Mutating an antibody Fv against a ribonuclease P protein

The starting design was an antibody Fv set against the protein component of ribonuclease P from Candidatus Moranbacteria, resting mainly on one helix and the loops nearby. The structures are computed, and every effect on binding is a prediction from scoring the modelled interface, with nothing measured.

Target sequence: MLTARFRLKNKKNFSKAFRQGKTVSNEALIMKYDEAGAGELKIGFSVGLKYSKKSSERNRVKRWMREAVRPLLGKIKRGYQIIFLVNSKFPYKQMSYSLIKEKLEDLLTRAKLLK

Starting design: VH: DVQLQESGPSLVKPSQTLSLTCSVTGDSITNHLWSWIRKFPGNRLEYMGYVGEAEYHLYNPSLKSRISITRDTSKNQYYLDLNSVTTEDTATYYCANSAGRYWGQGTLVTVSA VL: DIVLTQSPATLSVTPGNSVSLSCRASQSIQISLHWYQQKSHESPRLLIKYVDILESGIPSRFSGSGSGTDFTLSINSVETEDFGMYFCQQRLKFPYTFGGGTKLEIK

Modelled complex:
């Protein structure tokens, strides 16, 4: 099982995901997703400058999202490309691994992306 | 096996602070978000709020100036403080994890002169 | 706050028959609707999350349906142990409000 890292600047493999894909969100996170090639799974994480100007904060949140997804990789349906973003209204000081884990699982469940 | 147990007074006088403890066994409180929920006479349930790591907390706006939910990881406990209580705060108080899977047995608190 | 209205307030049923309990939201909550059971002198027990996902250990005679504003909990072939209160809860927007409950009693 392999997850390719995806950056917004280099999204050649995400055709129109931001315009034509589906979106589900909660108070902390946003997930955009669309169908991809059969059997493929591509997961990216994006934390923008609007959320925090400090690269250390952005990288910490990305790391927490990656760590929360890792134990779920075997359960996520194949044939999708998925991008997790932060909700810019949610304050960084209130972010934590346990919060991100719960809110990430919420999004995957509501989108029916878990096997 | 995760277990939750409420403890604290069963009777509190109006204008005082209601303080309750939830003791958690079978898991570390750092692994979940933890909530307080109360049930009024007449079967109305109210989600009071929850607490997570560090400074994270979220309180029902109806209670925001009166409520504090805190935790102590060294004791594996979390707490409810509700200030300036009135008889309308008489309820059974439950601790629960945020997702609603695990609940304590509940403790009835009566606010009366 | 999102208001959840449950109906009927009380539902009497003979064991073996099937019932449906209604929960209506004041605005769309998509599929963020959970169902709880509470028997006398017990804590609430999570039955179903996200409309139709049965919690571990809950009998398959329980099921849920709906989306948006109208939701249904169904109990196929009610058993005497199903007697008690049933609450819906929305979890789309904090505060996570509950419905007023439906009392299921054995006729």
């Amino acid at each position: 099982m392999l997850t390719a890292r995806f950056r917004l600047k280099n999204k050649k493999n995400f055709s129109k995901a931001f315009r034509q894909g589906k979106t589900v969100s909660n108070e902390a996170l946003i997930m955009k997703y669309d169908e991809a090639g059969a059997g493929e799974l591509k997961i990216g994480f994006s934390v923008g400058l609007k959320y925090s100007k400090k690269s250390s904060e952005r990288n910490r949140v990305k790391r927490w999202m990656r760590e929360a997804v890792r134990p779920l990789l075997g359960k996520i349906k194949r044939g999708y490309q998925i991008i997790f973003l932060v909700n810019s209204k949610f304050p960084y000081k209130q972010m934590s691994y346990s919060l991100i884990k719960e809110k990430l699982e919420d999004l995957l469940t509501r989108a029916k992306l878990l096997k | 096996d995760v277990q939750l147990q409420e403890s604290g007074p069963s009777l509190v006088k109006p204008s005082q602070t209601l303080s309750l403890t939830c003791s958690v066994t079978g898991d570390s409180i750092t692994n979940h978000l933890w909530s307080w929920i109360r049930k009024f006479p007449g079967n109305r349930l109210e989600y009071m709020g929850y607490v997570g790591e560090a400074e994270y907390h979220l309180y029902n706006p109806s209670l925001k100036s009166r409520i504090s939910i805190t935790r102590d990881t060294s004791k594996n406990q979390y707490y409810l403080d509700l200030n300036s209580v009135t008889t309308e705060d008489t309820a059974t108080y439950y601790c629960a994890n945020s997702a609603g899977r695990y609940w304590g047995q509940g403790t009835l608190v009566t606010v009366s002169a | 706050d999102i208001v959840l209205t449950q109906s009927p307030a009380t539902l009497s049923v003979t064991p073996g028959n099937s019932v449906s309990l209604s929960c209506r939201a004041s605005q769309s909550i998509q599929i963020s609707l959970h169902w709880y059971q509470q028997k006398s002198h017990e804590s609430p027990r999570l039955l179903i999350k996200y409309v139709d996902i049965l919690e571990s250990g809950i009998p398959s005679r329980f099921s849920g349906s709906g989306s948006g504003t109208d939701f249904t909990l169904s109990i196929n072939s009610v058993e005497t142990e199903d007697f008690g209160m049933y609450f819906c809860q929305q979890r789309l927007k904090f505060p996570y409000t509950f419905g007023g409950g439906t009392k299921l009693e054995i006729k």

Binder residues are marked HC (heavy chain) or LC (light chain), and unmarked residues belong to the target. Numbering is sequential along each chain.

The HC CDR2 loop covered the target from Phe90 to Leu99 and also reached Glu27, while HC Leu33 lay against Glu102. Further along the helix, the LC met Lys103, Asp106, Thr109 and Arg110, and formed a salt bridge with Lys112 just beyond.

Trial 1 combined HC Tyr50Glu, Glu53Thr and Tyr56Ser. HC Tyr50 had hydrogen-bonded to Glu27, HC Glu53 to Ser96 and Ser98, and HC Tyr56 had rested on Phe90, Gln94 and Leu99. The variant was far inferior by the score and could not be placed reliably. Removing two rings and putting an acid near Glu27 may both have hurt.

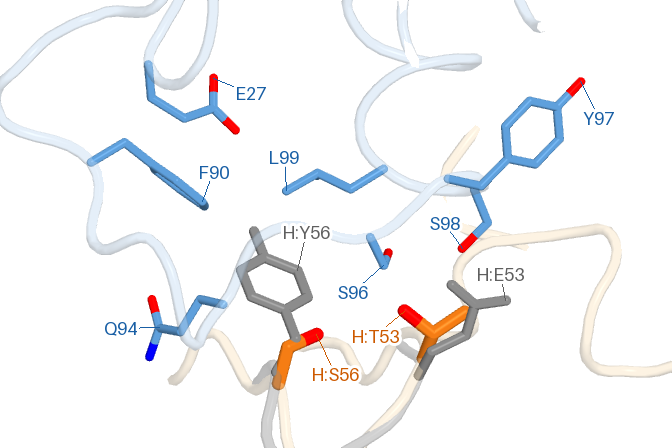
HC Glu53Thr and Tyr56Ser laid onto the earlier pose near Phe90, Gln94, Ser96 and Ser98, with old side chains gray, new ones orange and target residues blue. Throughout, dashed lines are the polar contacts of just the one model drawn; a bond that most other predictions lack is treated as absent in the text.

Trial 2 made HC Thr30Ile, where the threonine grazed Ser98, with LC Tyr50Thr and Asp52Asn. The tyrosine had bonded to Asp106 and covered Thr109 and Arg110, and the aspartate had paired with Lys112. By the score this was far inferior. No trustworthy pose emerged, plausibly because threonine cannot span the helix surface as a ring does.

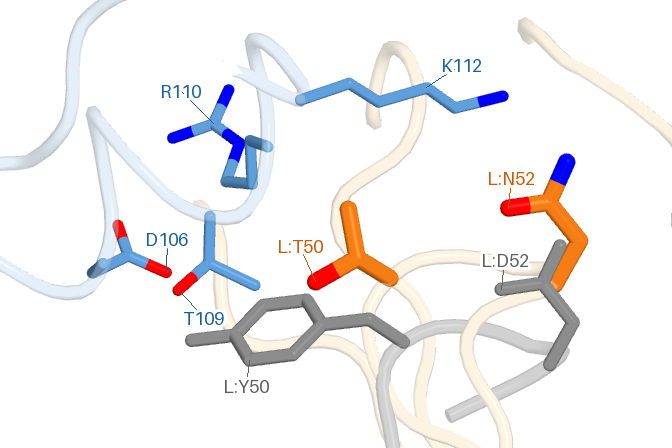
LC Tyr50Thr and Asp52Asn beside Asp106, Thr109, Arg110 and Lys112.

Trial 3 tried HC Glu53Ser, at the partner of Ser96 and Ser98, HC Arg101Ala, which had no steady contact, and LC Ile31Lys, which had leaned on Arg110. The result was far inferior, with an uncertain placement. Serine may be too short, and lysine could repel Arg110.

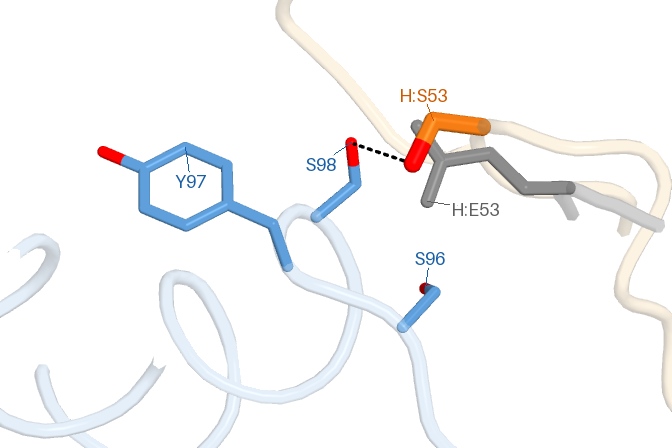
HC Glu53Ser near Ser96, Tyr97 and Ser98.

Trial 4 introduced HC Leu33Arg and Ser98Lys, at residues that respectively pressed on and brushed Glu102. The score rated it far inferior, and the complex was poorly defined. Although positive charges could pair with Glu102, the leucine's nonpolar packing may have mattered more.

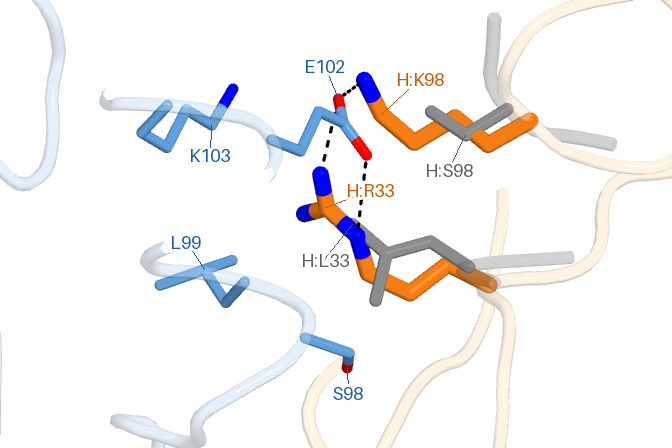
HC Leu33Arg and Ser98Lys near Leu99, Glu102 and Lys103.

In trial 5, HC Glu53Thr and Ser98Asn accompanied LC Gln30Tyr. The old residues had bonded to Ser96 and Ser98, skimmed Glu102 and bonded to Arg110, respectively. This too was far inferior and lacked a dependable pose. As in trials 1 and 3, shortening HC Glu53 was a suspect, though it never changed alone.

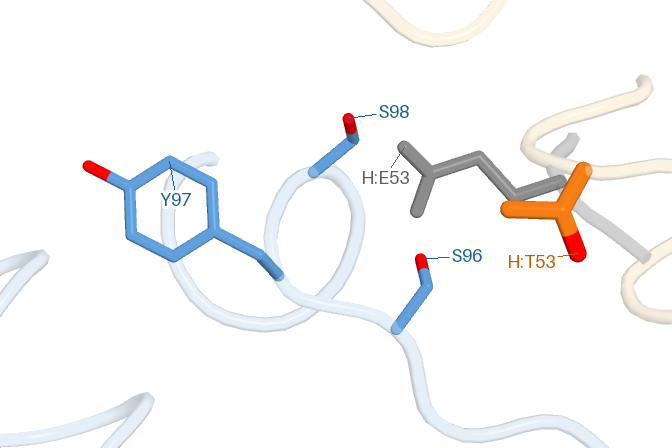
HC Glu53Thr beside Ser96, Tyr97 and Ser98.

Trial 6 paired HC Tyr56Lys, replacing the ring on Phe90, Gln94 and Leu99, with HC His57Thr, where the histidine just reached Gln94. It was superior by the score and became the best design so far. The lysine lay along Lys93 to Ser96 and bonded to the Lys93 backbone, while the threonine stayed peripheral. A long, flexible hydrogen-bond donor may suit this stretch, even though the bond from HC Tyr50 to Glu27 and the Lys112 salt bridge were lost.

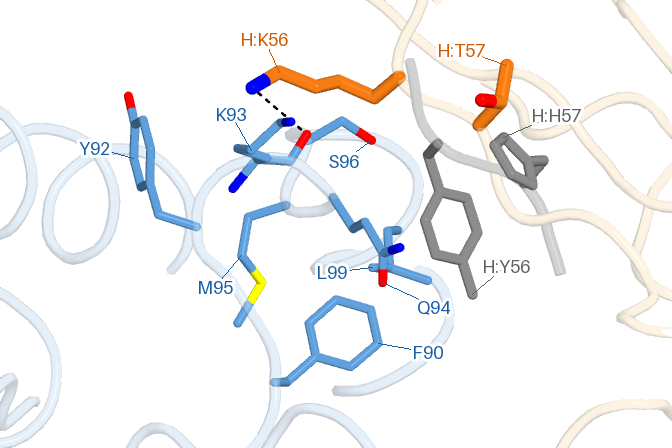
HC Tyr56Lys and His57Thr along Lys93, Gln94, Met95 and Ser96.

Trial 7, built on that design, made HC Gly52Phe, at a position without steady contact, and LC Ile31Leu, at the residue against Arg110. The pair proved far inferior. The phenylalanine settled on Gln94, Ser96 and Leu99, but the leucine only skirted Arg110 and Lys112, and LC Gln30 lost its bond to Arg110. A looser hold there may have outweighed the added packing.

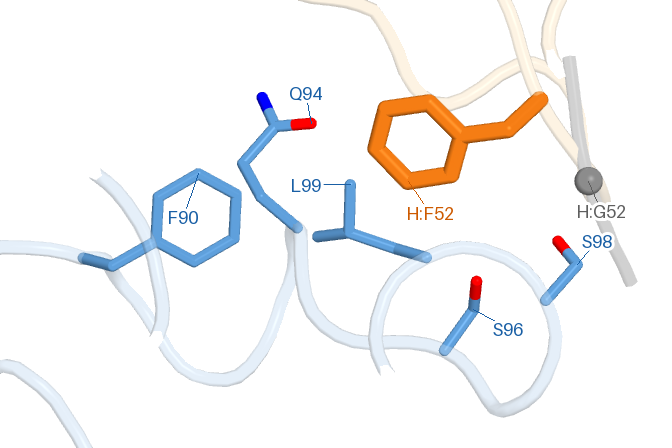
HC Gly52Phe among Gln94, Ser96 and Leu99.

Trial 8 tested HC Leu33Glu and LC Asp52Leu. The leucine had by now spread across Ser98, Leu99 and Glu102, while the aspartate hardly met Lys112. The outcome was far inferior by the score, with no credible pose. An acid beside Leu99 and Glu102 would probably trade packing for repulsion.

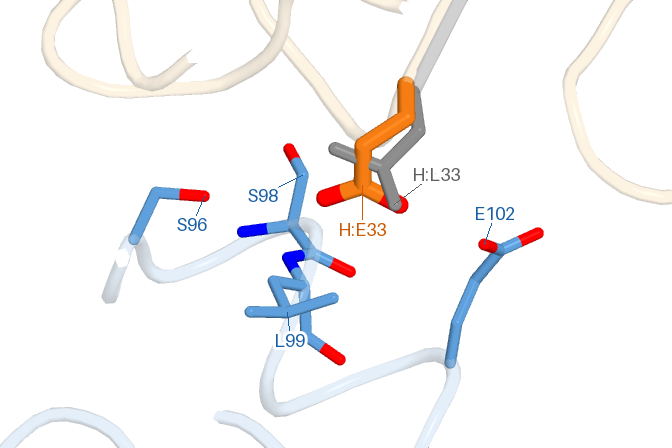
HC Leu33Glu laid onto the earlier pose near Ser98, Leu99 and Glu102.

Trial 9 brought together HC Leu58Tyr, HC Ala99Arg and LC Phe94Leu. The first two old residues lightly touched Gln94 and Glu102, respectively, and the third bonded to Glu27 through its backbone. The score ranked this variant superior, so all three were carried forward. The tyrosine rested on Gln94, the arginine lay over Glu102 and formed a salt bridge with Glu105, and the leucine kept the backbone bond while packing against Glu27. Arginine plausibly complemented the acidic helix face, but its share was not isolated.

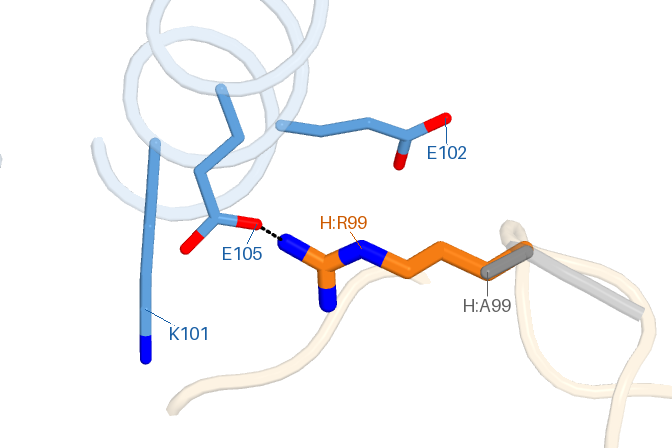
HC Ala99Arg near Lys101, Glu102 and Glu105.

Trial 10 made HC Leu33Gln, at the contact with Ser98 and Leu99, HC Arg99Ser, at the Glu105 salt bridge, and LC Leu94Pro, at the backbone bond to Glu27. It came out far inferior and its pose was unresolved. Serine has no charge and proline no backbone NH, so several anchors probably went together.

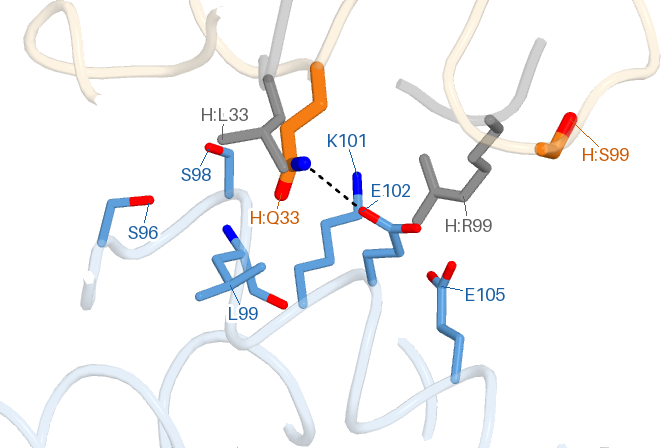
HC Leu33Gln and Arg99Ser near Leu99, Glu102 and Glu105.

Trial 11 joined HC His32Asn, whose backbone had bonded to Ser98, with HC Gly52His, where glycine grazed Ser96. This was inferior by the score. The new histidine bonded to Ser96, but HC residues 31 and 32 lost their backbone bonds to Ser98 and HC Tyr50 left Gln94 and Leu99, perhaps outweighing the gain.

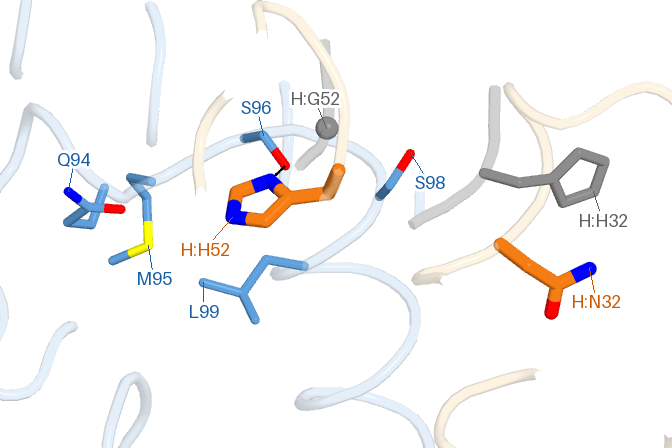
HC Gly52His and His32Asn near Gln94, Ser96, Ser98 and Leu99.

Trial 12 comprised HC Thr57Tyr, HC Ser98Tyr and LC Leu94Lys. The old residues had bonded to Lys93 (backbone to backbone), Glu102 and Glu27, respectively. The score placed it far inferior. Although HC Tyr98 bonded to Lys103 and the lysine paired with Glu27, HC Tyr57 made no steady contact, and HC Tyr50 and Glu53 lost bonds. The added bulk may have shifted the HC.

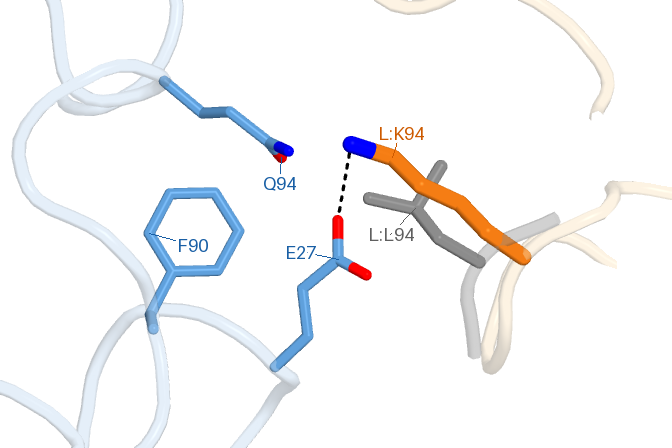
LC Leu94Lys near Glu27, Phe90 and Gln94.

Trial 13 made HC Lys56Val and Thr57Ala with LC Leu92Gln. The lysine had bonded to the backbones of Tyr92 and Met95, though close to the like-charged Arg60. The threonine had held Lys93, and the leucine had brushed Glu27 and Arg110. The variant was inferior. The glutamine bonded to Arg110, but valine and alanine reached only Gln94, which suggests a cost to losing the backbone bonds.

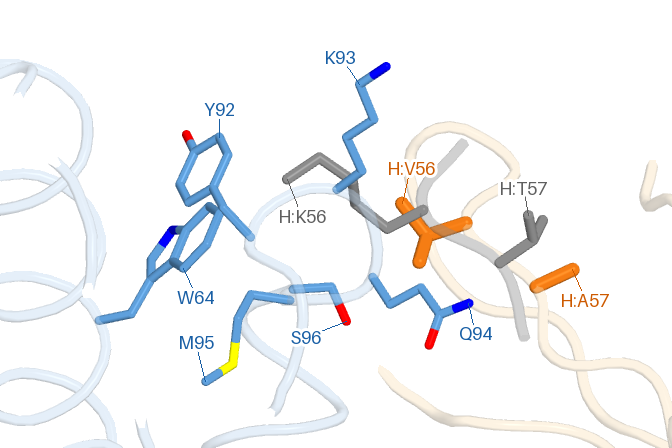
HC Lys56Val and Thr57Ala beside Tyr92, Lys93, Gln94 and Met95.

Trial 14 combined HC Gly52His and LC Leu92Gln, replacing light contacts with Ser96 and with Glu27 and Arg110. By the score it was inferior to the best design so far. The histidine bonded to Ser96 and the Gln94 backbone and touched Leu99, while the glutamine bridged the Ser25 backbone and Arg110. HC His32, Tyr50 and Glu53 lost bonds, so the gains may merely have displaced older contacts.

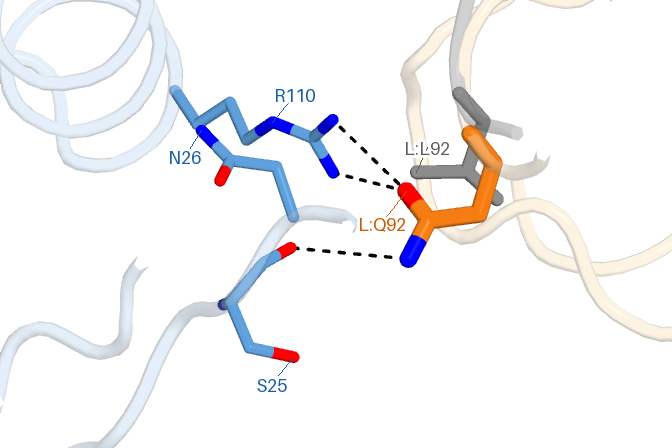
LC Leu92Gln near Ser25, Asn26 and Arg110.

Trial 15 tried HC Gly52Arg, next to Ser96, and HC Tyr58Gln, replacing the ring on Gln94. It was far inferior, and no convincing complex formed. Arginine may have been too long for this space, or the ring may have been missed.

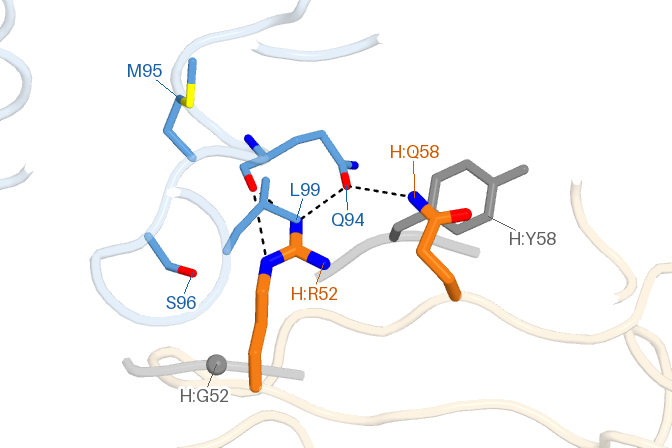
HC Gly52Arg and Tyr58Gln near Gln94, Ser96 and Leu99.

Trial 16 made HC Tyr58Ser with LC Arg91Tyr and Tyr96Gln, at residues that had covered Gln94, paired with Glu102 and bonded to Lys103. The score judged it far inferior. The serine and glutamine had no steady contacts, probably for lack of reach, and the new tyrosine replaced a salt bridge to Glu102 with a hydrogen bond.

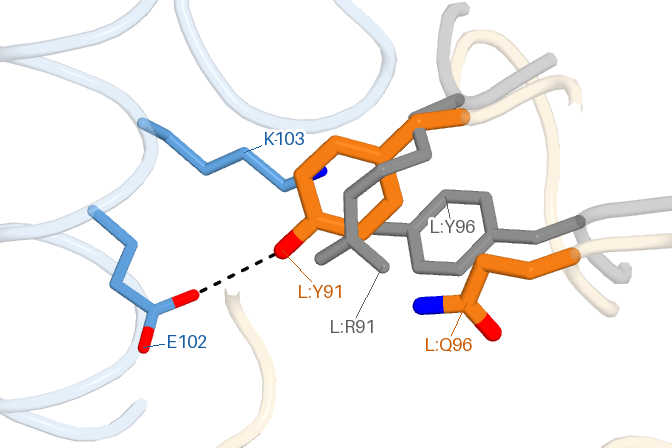
LC Arg91Tyr and Tyr96Gln beside Glu102 and Lys103.

Trial 17 took HC Gly52His and LC Leu92Gln, at the light contacts described in trial 14, and added LC Ile31Asn, where isoleucine had leaned on Arg110. This was superior by the score, and all three were kept. The histidine again engaged Gln94, Ser96 and Leu99, and the glutamine bonded to Ser25 and Arg110. The asparagine bonded to both the backbone and side chain of Arg110. As the only difference from trial 14, it tipped the outcome in this background, probably by giving the arginine a neutral polar partner.

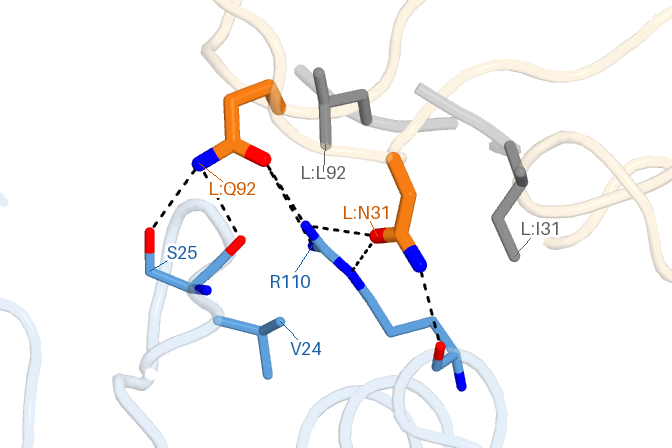
LC Leu92Gln and Ile31Asn near Val24, Ser25 and Arg110.

Trial 18 made HC Tyr50Ile with LC Gln92Ser and Tyr96His. The old residues had contacted Glu27 and Leu99, Ser25 and Arg110, and Glu27 and Lys103, respectively. The result was inferior by the score. Isoleucine lost steady contact, serine only skimmed Asn26 and Glu27, and histidine kept Glu27 but not Lys103. All three were probably too short.

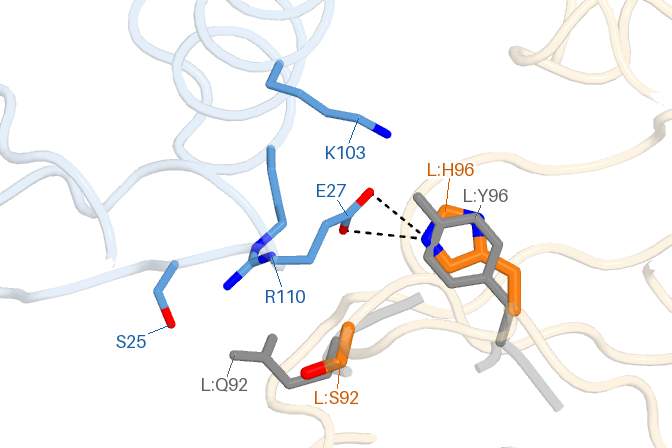
LC Gln92Ser and Tyr96His near Ser25, Glu27, Lys103 and Arg110.

The best design overall came from trial 17. It carried HC Gly52His, Tyr56Lys, His57Thr, Leu58Tyr and Ala99Arg, with LC Ile31Asn, Leu92Gln and Phe94Leu. Its interface was confidently modelled, and by the score it was far superior to the start.

Final design: VH: DVQLQESGPSLVKPSQTLSLTCSVTGDSITNHLWSWIRKFPGNRLEYMGYVHEAEKTYYNPSLKSRISITRDTSKNQYYLDLNSVTTEDTATYYCANSRGRYWGQGTLVTVSA VL: DIVLTQSPATLSVTPGNSVSLSCRASQSIQNSLHWYQQKSHESPRLLIKYVDILESGIPSRFSGSGSGTDFTLSINSVETEDFGMYFCQQRQKLPYTFGGGTKLEIK

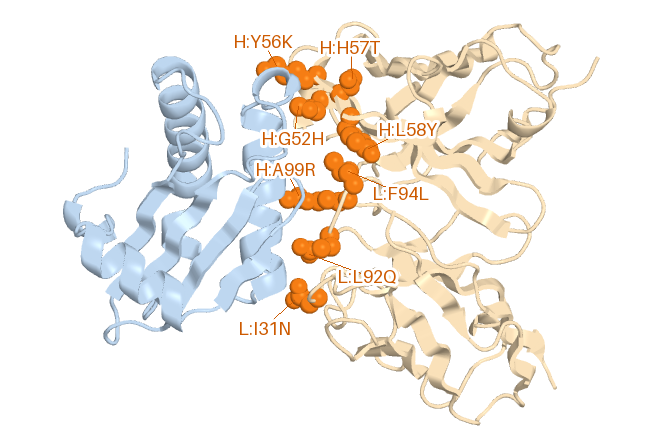
The final complex, with the target pale blue, the binder pale orange and side chains that differ from the start as orange spheres.

Since mutations always came in groups, most preferences remain inferences. Along Lys93 to Ser98, the predictions favor polar side chains with reach, namely HC Lys56 and Glu53, supported by HC Thr57 and Tyr58. On the helix they favor nonpolar HC Leu33 against Leu99 and Glu102, positive HC Arg99 toward Glu105 and Asp106, and aromatic LC Tyr50 over Asp106 and Arg110, with acidic LC Asp52 near Lys112. HC Tyr50 and LC Tyr96 suit Glu27, the latter also reaching Lys103. Around Arg110 they favor neutral amides at LC 30, 31 and 92, with LC Gln92 and HC His52 paying off only alongside LC Asn31. They disfavor shortening these side chains, making HC 33 polar or charged, placing a positive charge beside Arg110, and adding contacts that displace established ones.